The target is a eukaryotic peptidylprolyl isomerase: MDQDNEATEVKPEENVAESPAKAEAADASAKTPADAKAKAEPEKPKYTKRIMKKGDKQNFPLKKQAIKCNYTGRLSDGTQFDSSYNEKKKQHNPLQFKVGIGKVIKGWDEALLTMSVGEKAEITIEPEWAYGKKGMSPKIPPNATLIFEVELVGILG

The starting antibody Fv, with VH and VL each numbered sequentially, is: VH: QVQLVESGGGVVQPGRSLRLSCAASGFTLSNYSMHWVRQAPGKGLEWVALIKSDGSKKYYADSVKGRFTISRDNSKNTVYLQVNTLRAEDTALYYCARRADVMMPSLYKDNLYWGQGTLVTVSS VL: QSVLTQPPSVSAAPGQMVTISCSGSSSYFDDGTVSWYQHLPGTAPKLLIYDDFNRASGIPDRFSGSKSGTSVTLGITGLQTGDEADYYCGTWDSRRNSYVFGGGTKLTVL

This is the structural model for those sequences.
Amino acid sequence: MDQDNEATEVKPEENVAESPAKAEAADASAKTPADAKAKAEPEKPKYTKRIMKKGDKQNFPLKKQAIKCNYTGRLSDGTQFDSSYNEKKKQHNPLQFKVGIGKVIKGWDEALLTMSVGEKAEITIEPEWAYGKKGMSPKIPPNATLIFEVELVGILG
Amino acid sequence: QVQLVESGGGVVQPGRSLRLSCAASGFTLSNYSMHWVRQAPGKGLEWVALIKSDGSKKYYADSVKGRFTISRDNSKNTVYLQVNTLRAEDTALYYCARRADVMMPSLYKDNLYWGQGTLVTVSS
Amino acid sequence: QSVLTQPPSVSAAPGQMVTISCSGSSSYFDDGTVSWYQHLPGTAPKLLIYDDFNRASGIPDRFSGSKSGTSVTLGITGLQTGDEADYYCGTWDSRRNSYVFGGGTKLTVL
């Protein structure tokens, strides 16, 4: 019979949500060996963005604002791992979240702060700013570069 | 397909023990924290326990602390709840639960996917 | 006494709408998120809404979530008799290291 009484307070952390302060402070996804070697130069963002459709260039999200996004995510081999597109309705069901506080992978938080409403972009995110060495079983292998097409649909407040 | 199948419930007398099992399939159990949640007849949902993915931390509701023990065997894709010193108020349907699969870029995982439950009846 | 407060019951006719509130300490809502579950008798609870706002896969858009201050709200429009169920909000309580549910709301479709 296994009995294990908890004596100290610890948040669950596996694939459960992290607090925005912890995610912001830790930046734990940035610890691959290749990224460490890049430290010989000024540190670069761990994503690239290619604009596919211009936004209004006036309404940019601020940290902690709720936003709506459409997206499709692919691995570097082209395999789609997720999308906001609903096949039955033939339309997107946008993801809503507060930006810039670690509710999404860091590459999203950083990229979406640079996007204006209506902008659609291809975001290529290095593993450090995605799911890192651990990945996200079963769809995201360890050390995966992720490619998202993302559209900023709106800023809700 | 992700499945959680609970077993080990039954009718027992007060003061006795049962071992509940939750067999997981369709996913890698070692990547997930796991929960037990129960519902007594005519009552609401009551969270019972949580075990982290590697078994390093366990948390219990005050109502069961010291009497119940959550455990896992990741090699068998199974989670357990040892329920000791059973009382009438422990009569409930016991659910095993895991984080629900939600949109991938989200890092918040405080959302549950549930099995069908196993009934524990504590009766004289 | 639940630390998340829901009305014990709500009712409305088919085709109408209802809202179900879930309120509690601001510490649950500032950096945390709330999920909503539908519990039909004889079935497992089913996730409806996660992260305050987002519908789970397969949930029709007549279910919605919103958040204001120390309260979150489940909205259900176009009520159907199959919506009769118990509805629960749930969140992680980091101070108690426990998951907490609201007391539940019984929806009756008259």
């Amino acid at each position: 019979m296994d009995q294990d009484n908890e004596a100290t307070e610890v948040k669950p952390e596996e694939n459960v949500a992290e607090s925005p302060a912890k995610a912001e402070a830790a930046d734990a996804s940035a610890k691959t060996p290749a990224d460490a070697k890049a430290k010989a130069e000024p540190e670069k963002p761990k994503y690239t963005k290619r604009i596919m459709k211009k936004g209004d260039k006036q309404n940019f999200p601020l940290k902690k604002q709720a936003i709506k996004c459409n997206y499709t995510g692919r691995l570097s081999d082209g395999t789609q791992f997720d999308s906001s597109y609903n096949e039955k309705k033939k339309q997107h069901n946008p993801l809503q979240f507060k930006v810039g506080i670690g509710k999404v992978i860091k590459g999203w938080d950083e990229a979406l702060l640079t996007m204006s409403v209506g902008e659609k972009a291809e975001i290529t995110i290095e593993p450090e700013w995605a799911y890192g060495k651990k990945g996200m079983s079963p769809k995201i292998p360890p050390n995966a570069t992720l490619i998202f097409e993302v559209e900023l649909v709106g800023i809700l407040g | 397909q992700v499945q959680l199948v609970e077993s080990g419930g039954g009718v027992v007398q007060p003061g006795r023990s049962l071992r509940l099992s939750c067999a997981a399939s369709g996913f890698t159990l070692s990547n997930y924290s796991m929960h037990w949640v129960r519902q007594a007849p005519g009552k609401g949902l009551e969270w019972v326990a949580l075990i982290k993915s590697d078994g390093s931390k366990k948390y219990y509701a005050d109502s069961v602390k010291g009497r119940f023990t959550i455990s896992r065997d990741n090699s068998k894709n199974t989670v357990y709840l040892q329920v000791n010193t059973l009382r009438a108020e422990d009569t409930a349907l016991y659910y095993c639960a895991r984080r629900a699969d939600v949109m991938m870029p989200s890092l918040y995982k405080d959302n549950l996917y549930w099995g069908q439950g196993t009934l524990v009846t504590v009766s004289s | 006494q639940s630390v998340l407060t829901q009305p014990p019951s709500v009712s409305a006719a088919p085709g109408q709408m209802v809202t179900i509130s879930c309120s509690g300490s601001s510490s649950y809502f500032d950096d945390g998120t709330v999920s909503w579950y539908q519990h039909l008798p004889g079935t497992a609870p089913k996730l409806l809404i996660y992260d305050d706002f987002n519908r789970a896969s397969g949930i029709p858009d007549r279910f919605s979530g919103s958040k204001s201050g120390t309260s979150v709200t489940l909205g259900i429009t176009g009520l159907q008799t199959g919506d009769e169920a118990d509805y629960y909000c749930g969140t992680w309580d980091s101070r108690r290291n426990s998951y907490v549910f609201g007391g539940g709301t019984k929806l009756t479709v008259l």

All structures and effects on binding here are computed predictions, untested by experiment.

Round 1 builds VH Y59T+P105V+K109V from the starting design, our first template, and the variant is the weaker predicted binder. VH P105 rests against target Y71, L95, V104 and W108. Valine keeps its backbone hydrogen bond to target I105 but packs against I105, W108 and F148. VH T59 gives up the tyrosine's contact with target V10, while VH 109 stays marginal. Losing the proline ring may matter, but the changes are not separated. The template stays.

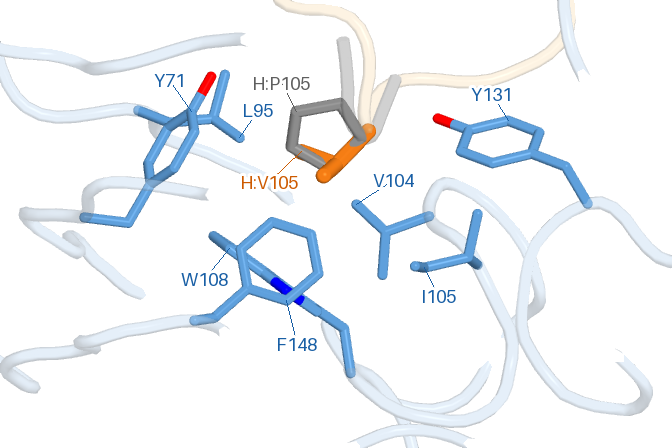
VH P105V near target Y71, L95, I105 and W108, with the old side chain gray, the new one orange and target residues blue. Only one of the repeated predictions is pictured each time, with dashes for its possible hydrogen bonds; the text follows the consensus of the predictions, so the two can differ.

In round 2, VH S33K is predicted to bind more tightly than the template. The serine has no lasting contact, and the lysine only grazes target P12. However, the binder repositions, and VL D51 forms a salt bridge with target K103, so the benefit may be indirect. This variant becomes the template.

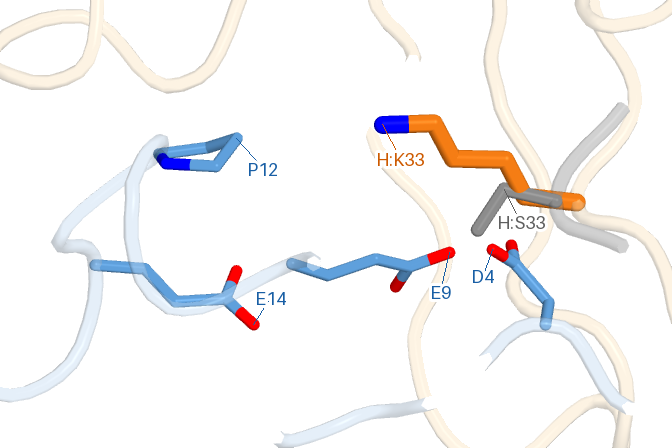
VH S33K with target D4, E9, P12 and E14.

In round 3, VH K33S+K52R with VL W92Q weakens predicted binding. VL W92 lies against target P12, a typical pairing of aromatic and proline rings that glutamine does not maintain. Neither residue at VH 52 engages the target. The salt bridge from VL D51 to target K103 also disappears, and new contacts with target Y131 apparently do not compensate. None of the changes is kept.

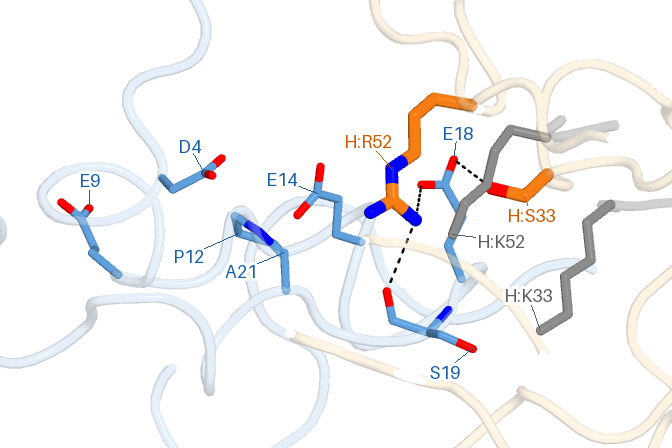
VH K33S+K52R with target residues including E9, P12, E14 and E18.

Round 4 evaluates VH P105Y, which is modeled to bind far more weakly than the template. The proline nestles among target Y71, L95, W108 and F148, its backbone hydrogen-bonded to I105. Tyrosine loses all this and merely brushes target Y131, while VH M104 leaves target D82, M136 and I140 for W108 and F148. The pocket seems unable to take so large a ring from this position. The proline is retained.

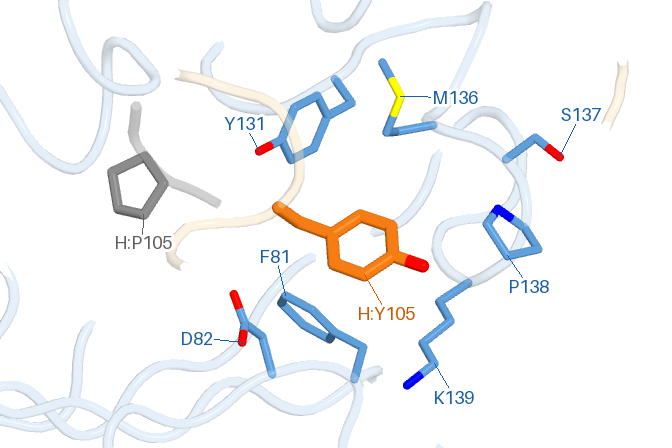
VH P105Y, the old binder laid onto the new pose, with target F81, D82, Y131 and M136.

If VL N97G is introduced, as in round 5, the target is expected to find the binder a looser partner. Neither residue holds a steady contact, but the pose moves and VL D51 parts from target K103. Glycine may make CDR-L3 more flexible, although the local contacts offer no explanation. The template is unchanged.

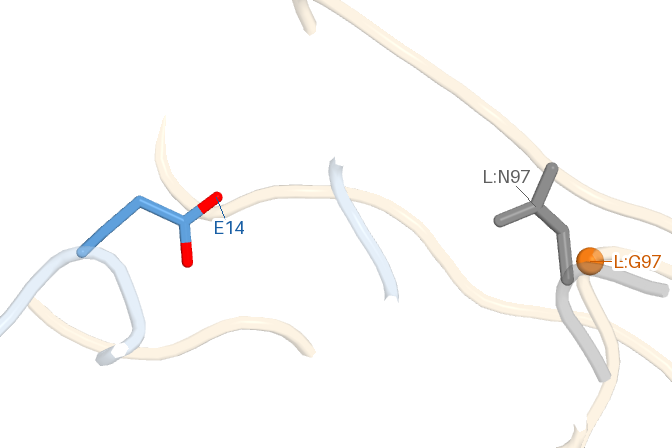
VL N97G with target E14.

In round 6, VH S53Y with VL F29Q+F53G is beneficial for predicted binding. VH Y53 just reaches target E6, where serine had no stable partner. VL Q29 drops a faint contact with target K98, and VL G53 only skims target Q96, against which the phenylalanine packed. The pose shifts, but these contacts do not explain the gain, and no single change can be credited. All three enter the template.

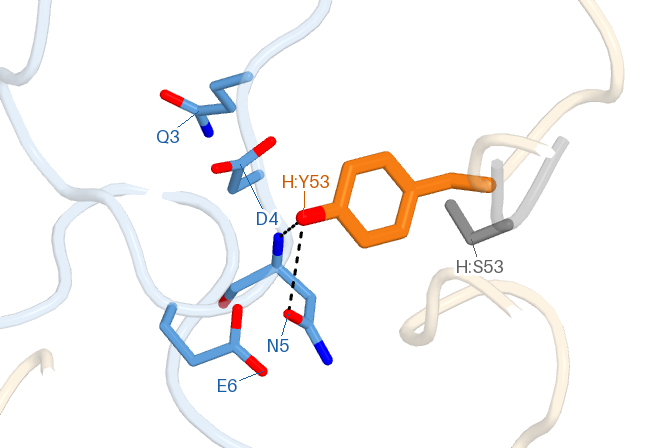
VH S53Y with target Q3, D4, N5 and E6.

Round 7 builds VH R99L from this template, giving a far weaker predicted binder. The arginine has only a glancing contact with target M136, yet the leucine variant cannot be placed reliably on the target. Sitting at the base of CDR-H3, the arginine may support the loop's shape. It stays.

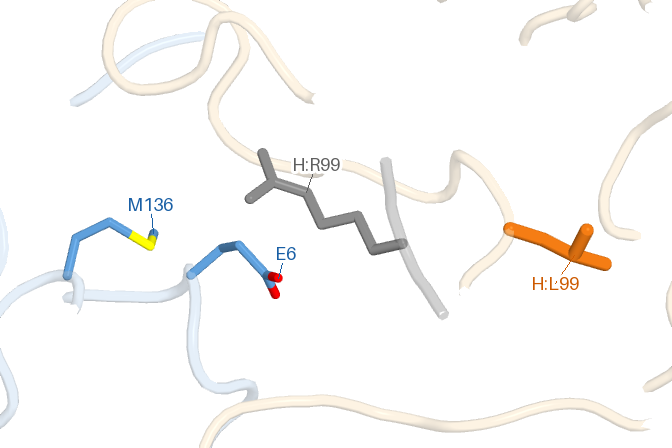
VH R99L, laid onto the earlier design's pose, with target E6 and M136.

In round 8, VL N54F is computed to bind far less tightly than the template. This CDR-L2 asparagine packs against target Q96 and hydrogen-bonds to its backbone. A phenyl ring cannot make that bond and settles against target L95 and F97 instead. As the binder moves, VH M103 loses target N93 and VH P105 loses target F148, suggesting that the asparagine helps position CDR-H3 as well. The change is dropped.

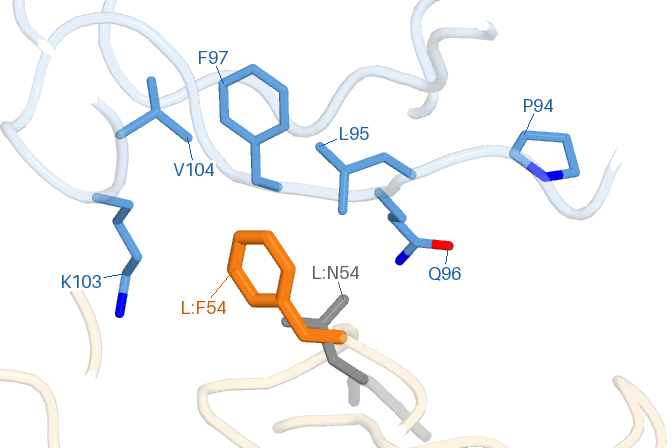
VL N54F with target P94, L95, Q96 and F97.

In round 9, VH S56Y weakens predicted binding. Neither side chain at this CDR-H2 position makes lasting contact with the target, so the contacts leave the loss unexplained. The template keeps its serine.

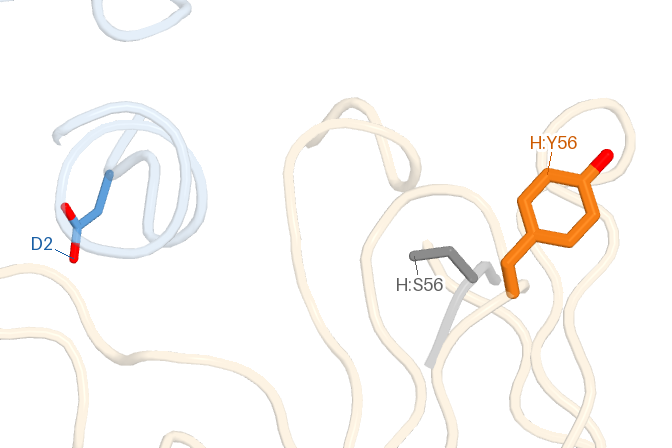
VH S56Y with target D2.

Round 10 evaluates VL N54S, which is expected to bind far more weakly than the template. Serine preserves the hydrogen bond to the backbone of target Q96 but not the packing. In the altered pose, VH M103 loses target N93 and VH M104 no longer packs against target D82. Together with round 8, this suggests that the site needs both the polarity and the size of asparagine, which is retained.

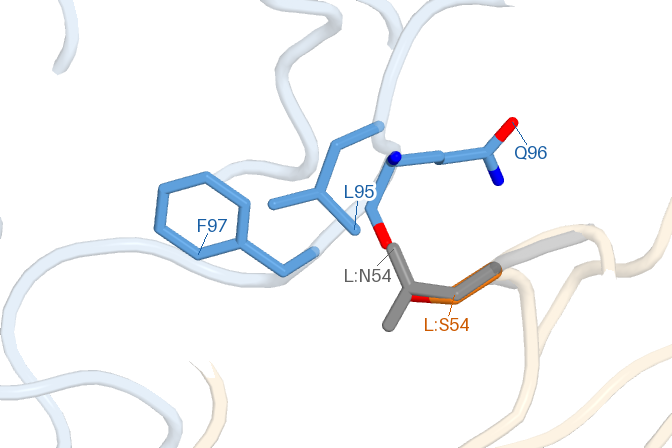
VL N54S, the old binder laid onto the new pose, with target L95, Q96 and F97.

With VH Y53W+S106D and VL T33V in round 11, the target is predicted to find the binder a much looser partner. The original contacts are all light: VH Y53 with target E6, VL T33 with target K103, and VH S106 with target L95, K103, V104 and Y131. The variant yields no dependable pose. A carboxylate beside the hydrophobic pocket could be costly to desolvate, but the other changes may share the blame. All are discarded.

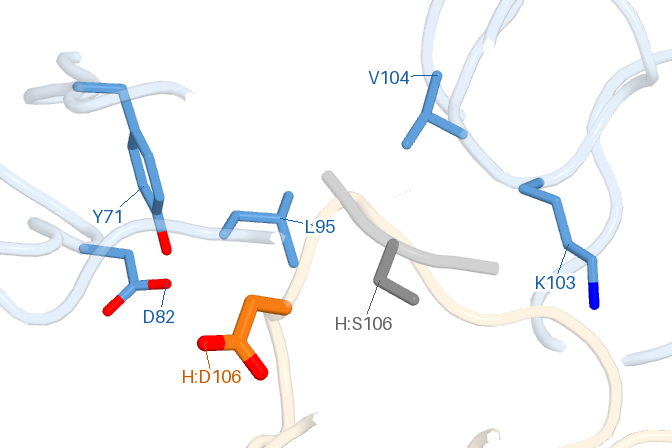
VH S106D, laid onto the earlier design's pose, with target Y71, D82, L95, K103 and V104.

Round 12 builds VH K33S+Y53D with VL N97T, and the variant is by far the weaker predicted binder. Unlike the lysine, VH S33 hydrogen-bonds to target E24, but VH D53 brings a negative charge close to that same glutamate. Faint contacts with target E6 and N15 vanish, as does the bridge from VL D51 to target K103. Repulsion and the lost bridge plausibly outweigh the new bonds. The template stands.

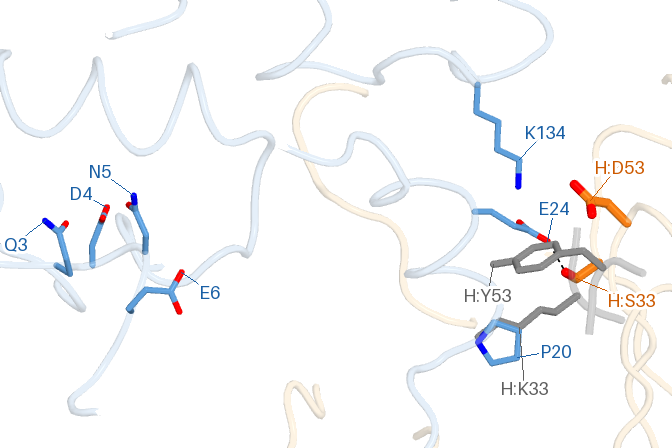
VH K33S+Y53D with target residues including E6, P20, E24 and K134.

In round 13, VL T33Y is modeled to bind much less tightly than the template. Threonine only grazes target K103, whereas tyrosine packs against it, and the shifted binder gains contacts with target S137 and Y131. These additions do not explain the loss, though the bulky ring may force a poorer overall fit. The threonine stays.

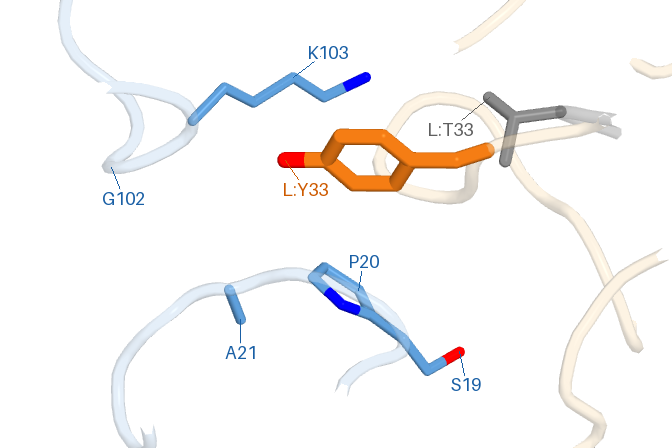
VL T33Y with target P20, G102 and K103.

In round 14, VH Y32I+P105G with VL G53M greatly weakens predicted binding. VH G105 keeps the backbone bond to target I105 and adds one to Y131, but has no side chain to set against Y71, L95, W108 and F148. VH I32 loses a slight contact with target S137, and VL M53, like glycine, hardly meets target Q96. The lost pocket packing is the likeliest cause, though it is not isolated. Nothing is carried forward.

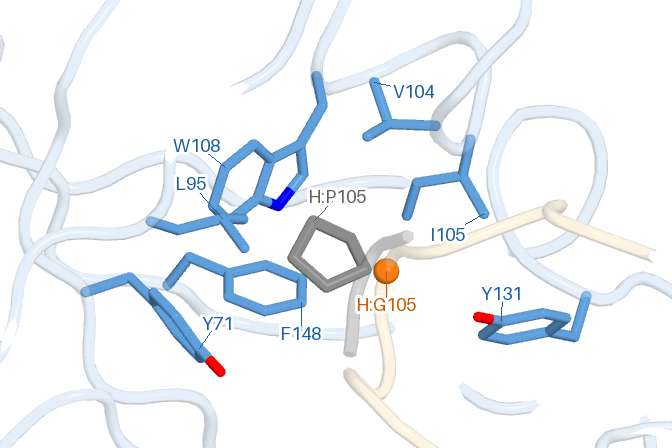
VH P105G with target Y71, L95, I105, W108, Y131 and F148.

Round 15 evaluates VH Y108W, which is computed to bind far more weakly than the template. The tyrosine lightly touches target K103, while tryptophan presses against it and the pose moves. The contacts give no clear cause, but as in round 13, extra bulk beside this lysine may be poorly tolerated. The change is not kept.

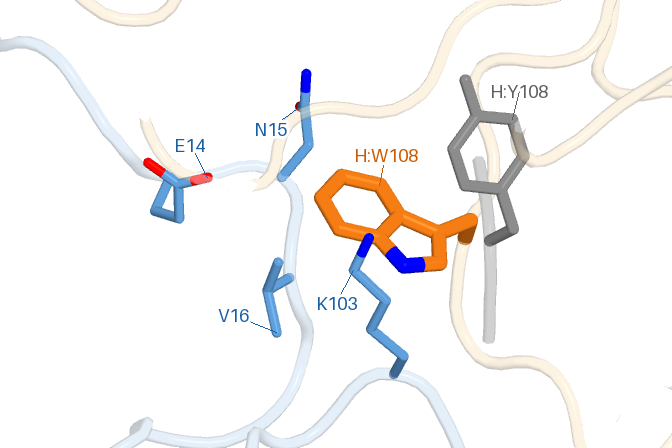
VH Y108W with target E14, N15, V16 and K103.

The best design comes from round 6, carries VH S33K+S53Y and VL F29Q+F53G, and is predicted to bind far better than the start: VH: QVQLVESGGGVVQPGRSLRLSCAASGFTLSNYKMHWVRQAPGKGLEWVALIKYDGSKKYYADSVKGRFTISRDNSKNTVYLQVNTLRAEDTALYYCARRADVMMPSLYKDNLYWGQGTLVTVSS VL: QSVLTQPPSVSAAPGQMVTISCSGSSSYQDDGTVSWYQHLPGTAPKLLIYDDGNRASGIPDRFSGSKSGTSVTLGITGLQTGDEADYYCGTWDSRRNSYVFGGGTKLTVL

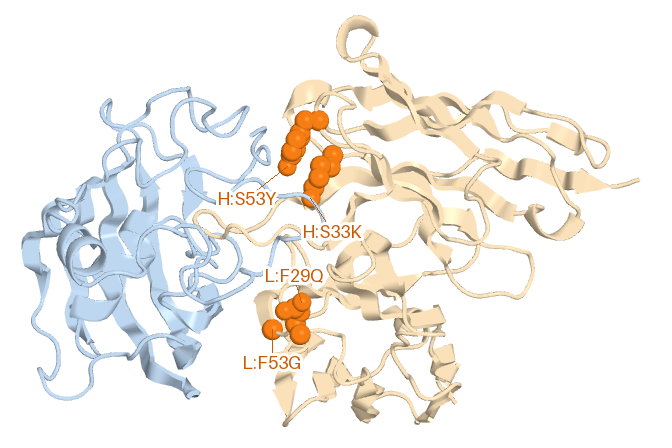
The final complex, with the target pale blue, the binder pale orange and side chains that differ from the start as orange spheres.

The predictions favor a hydrophobic CDR-H3 tip secured by backbone hydrogen bonds. VH M103 lies against target Y71, N93 and L95, and VH M104 against target F81, D82, M136 and I140. VH 105 does best as a compact proline among target Y71, L95, W108 and F148, while VH L107 covers target K103, V104 and I105. The loop's backbone bonds to target D82, K103 and I105.

Around this core, the models favor matched polar side chains: the amide of VL N54 at target Q96, VL R55 at target N93, and the acidic VL D51 and D61 opposite target K103 and K89. They also prefer VH K33, VH S56, VH R99 and VL N97 despite little or no direct contact, and VH Y53 with VL Q29 and G53 as a set.

They disfavor replacing VH P105 or VL N54, crowding target K103 with larger aromatic rings, and shifting the pose so that its salt bridge breaks. Acidic residues at VH 53 and 106 are also suspect, although they appear only alongside other changes. On this target, a new contact is no guarantee of better predicted binding.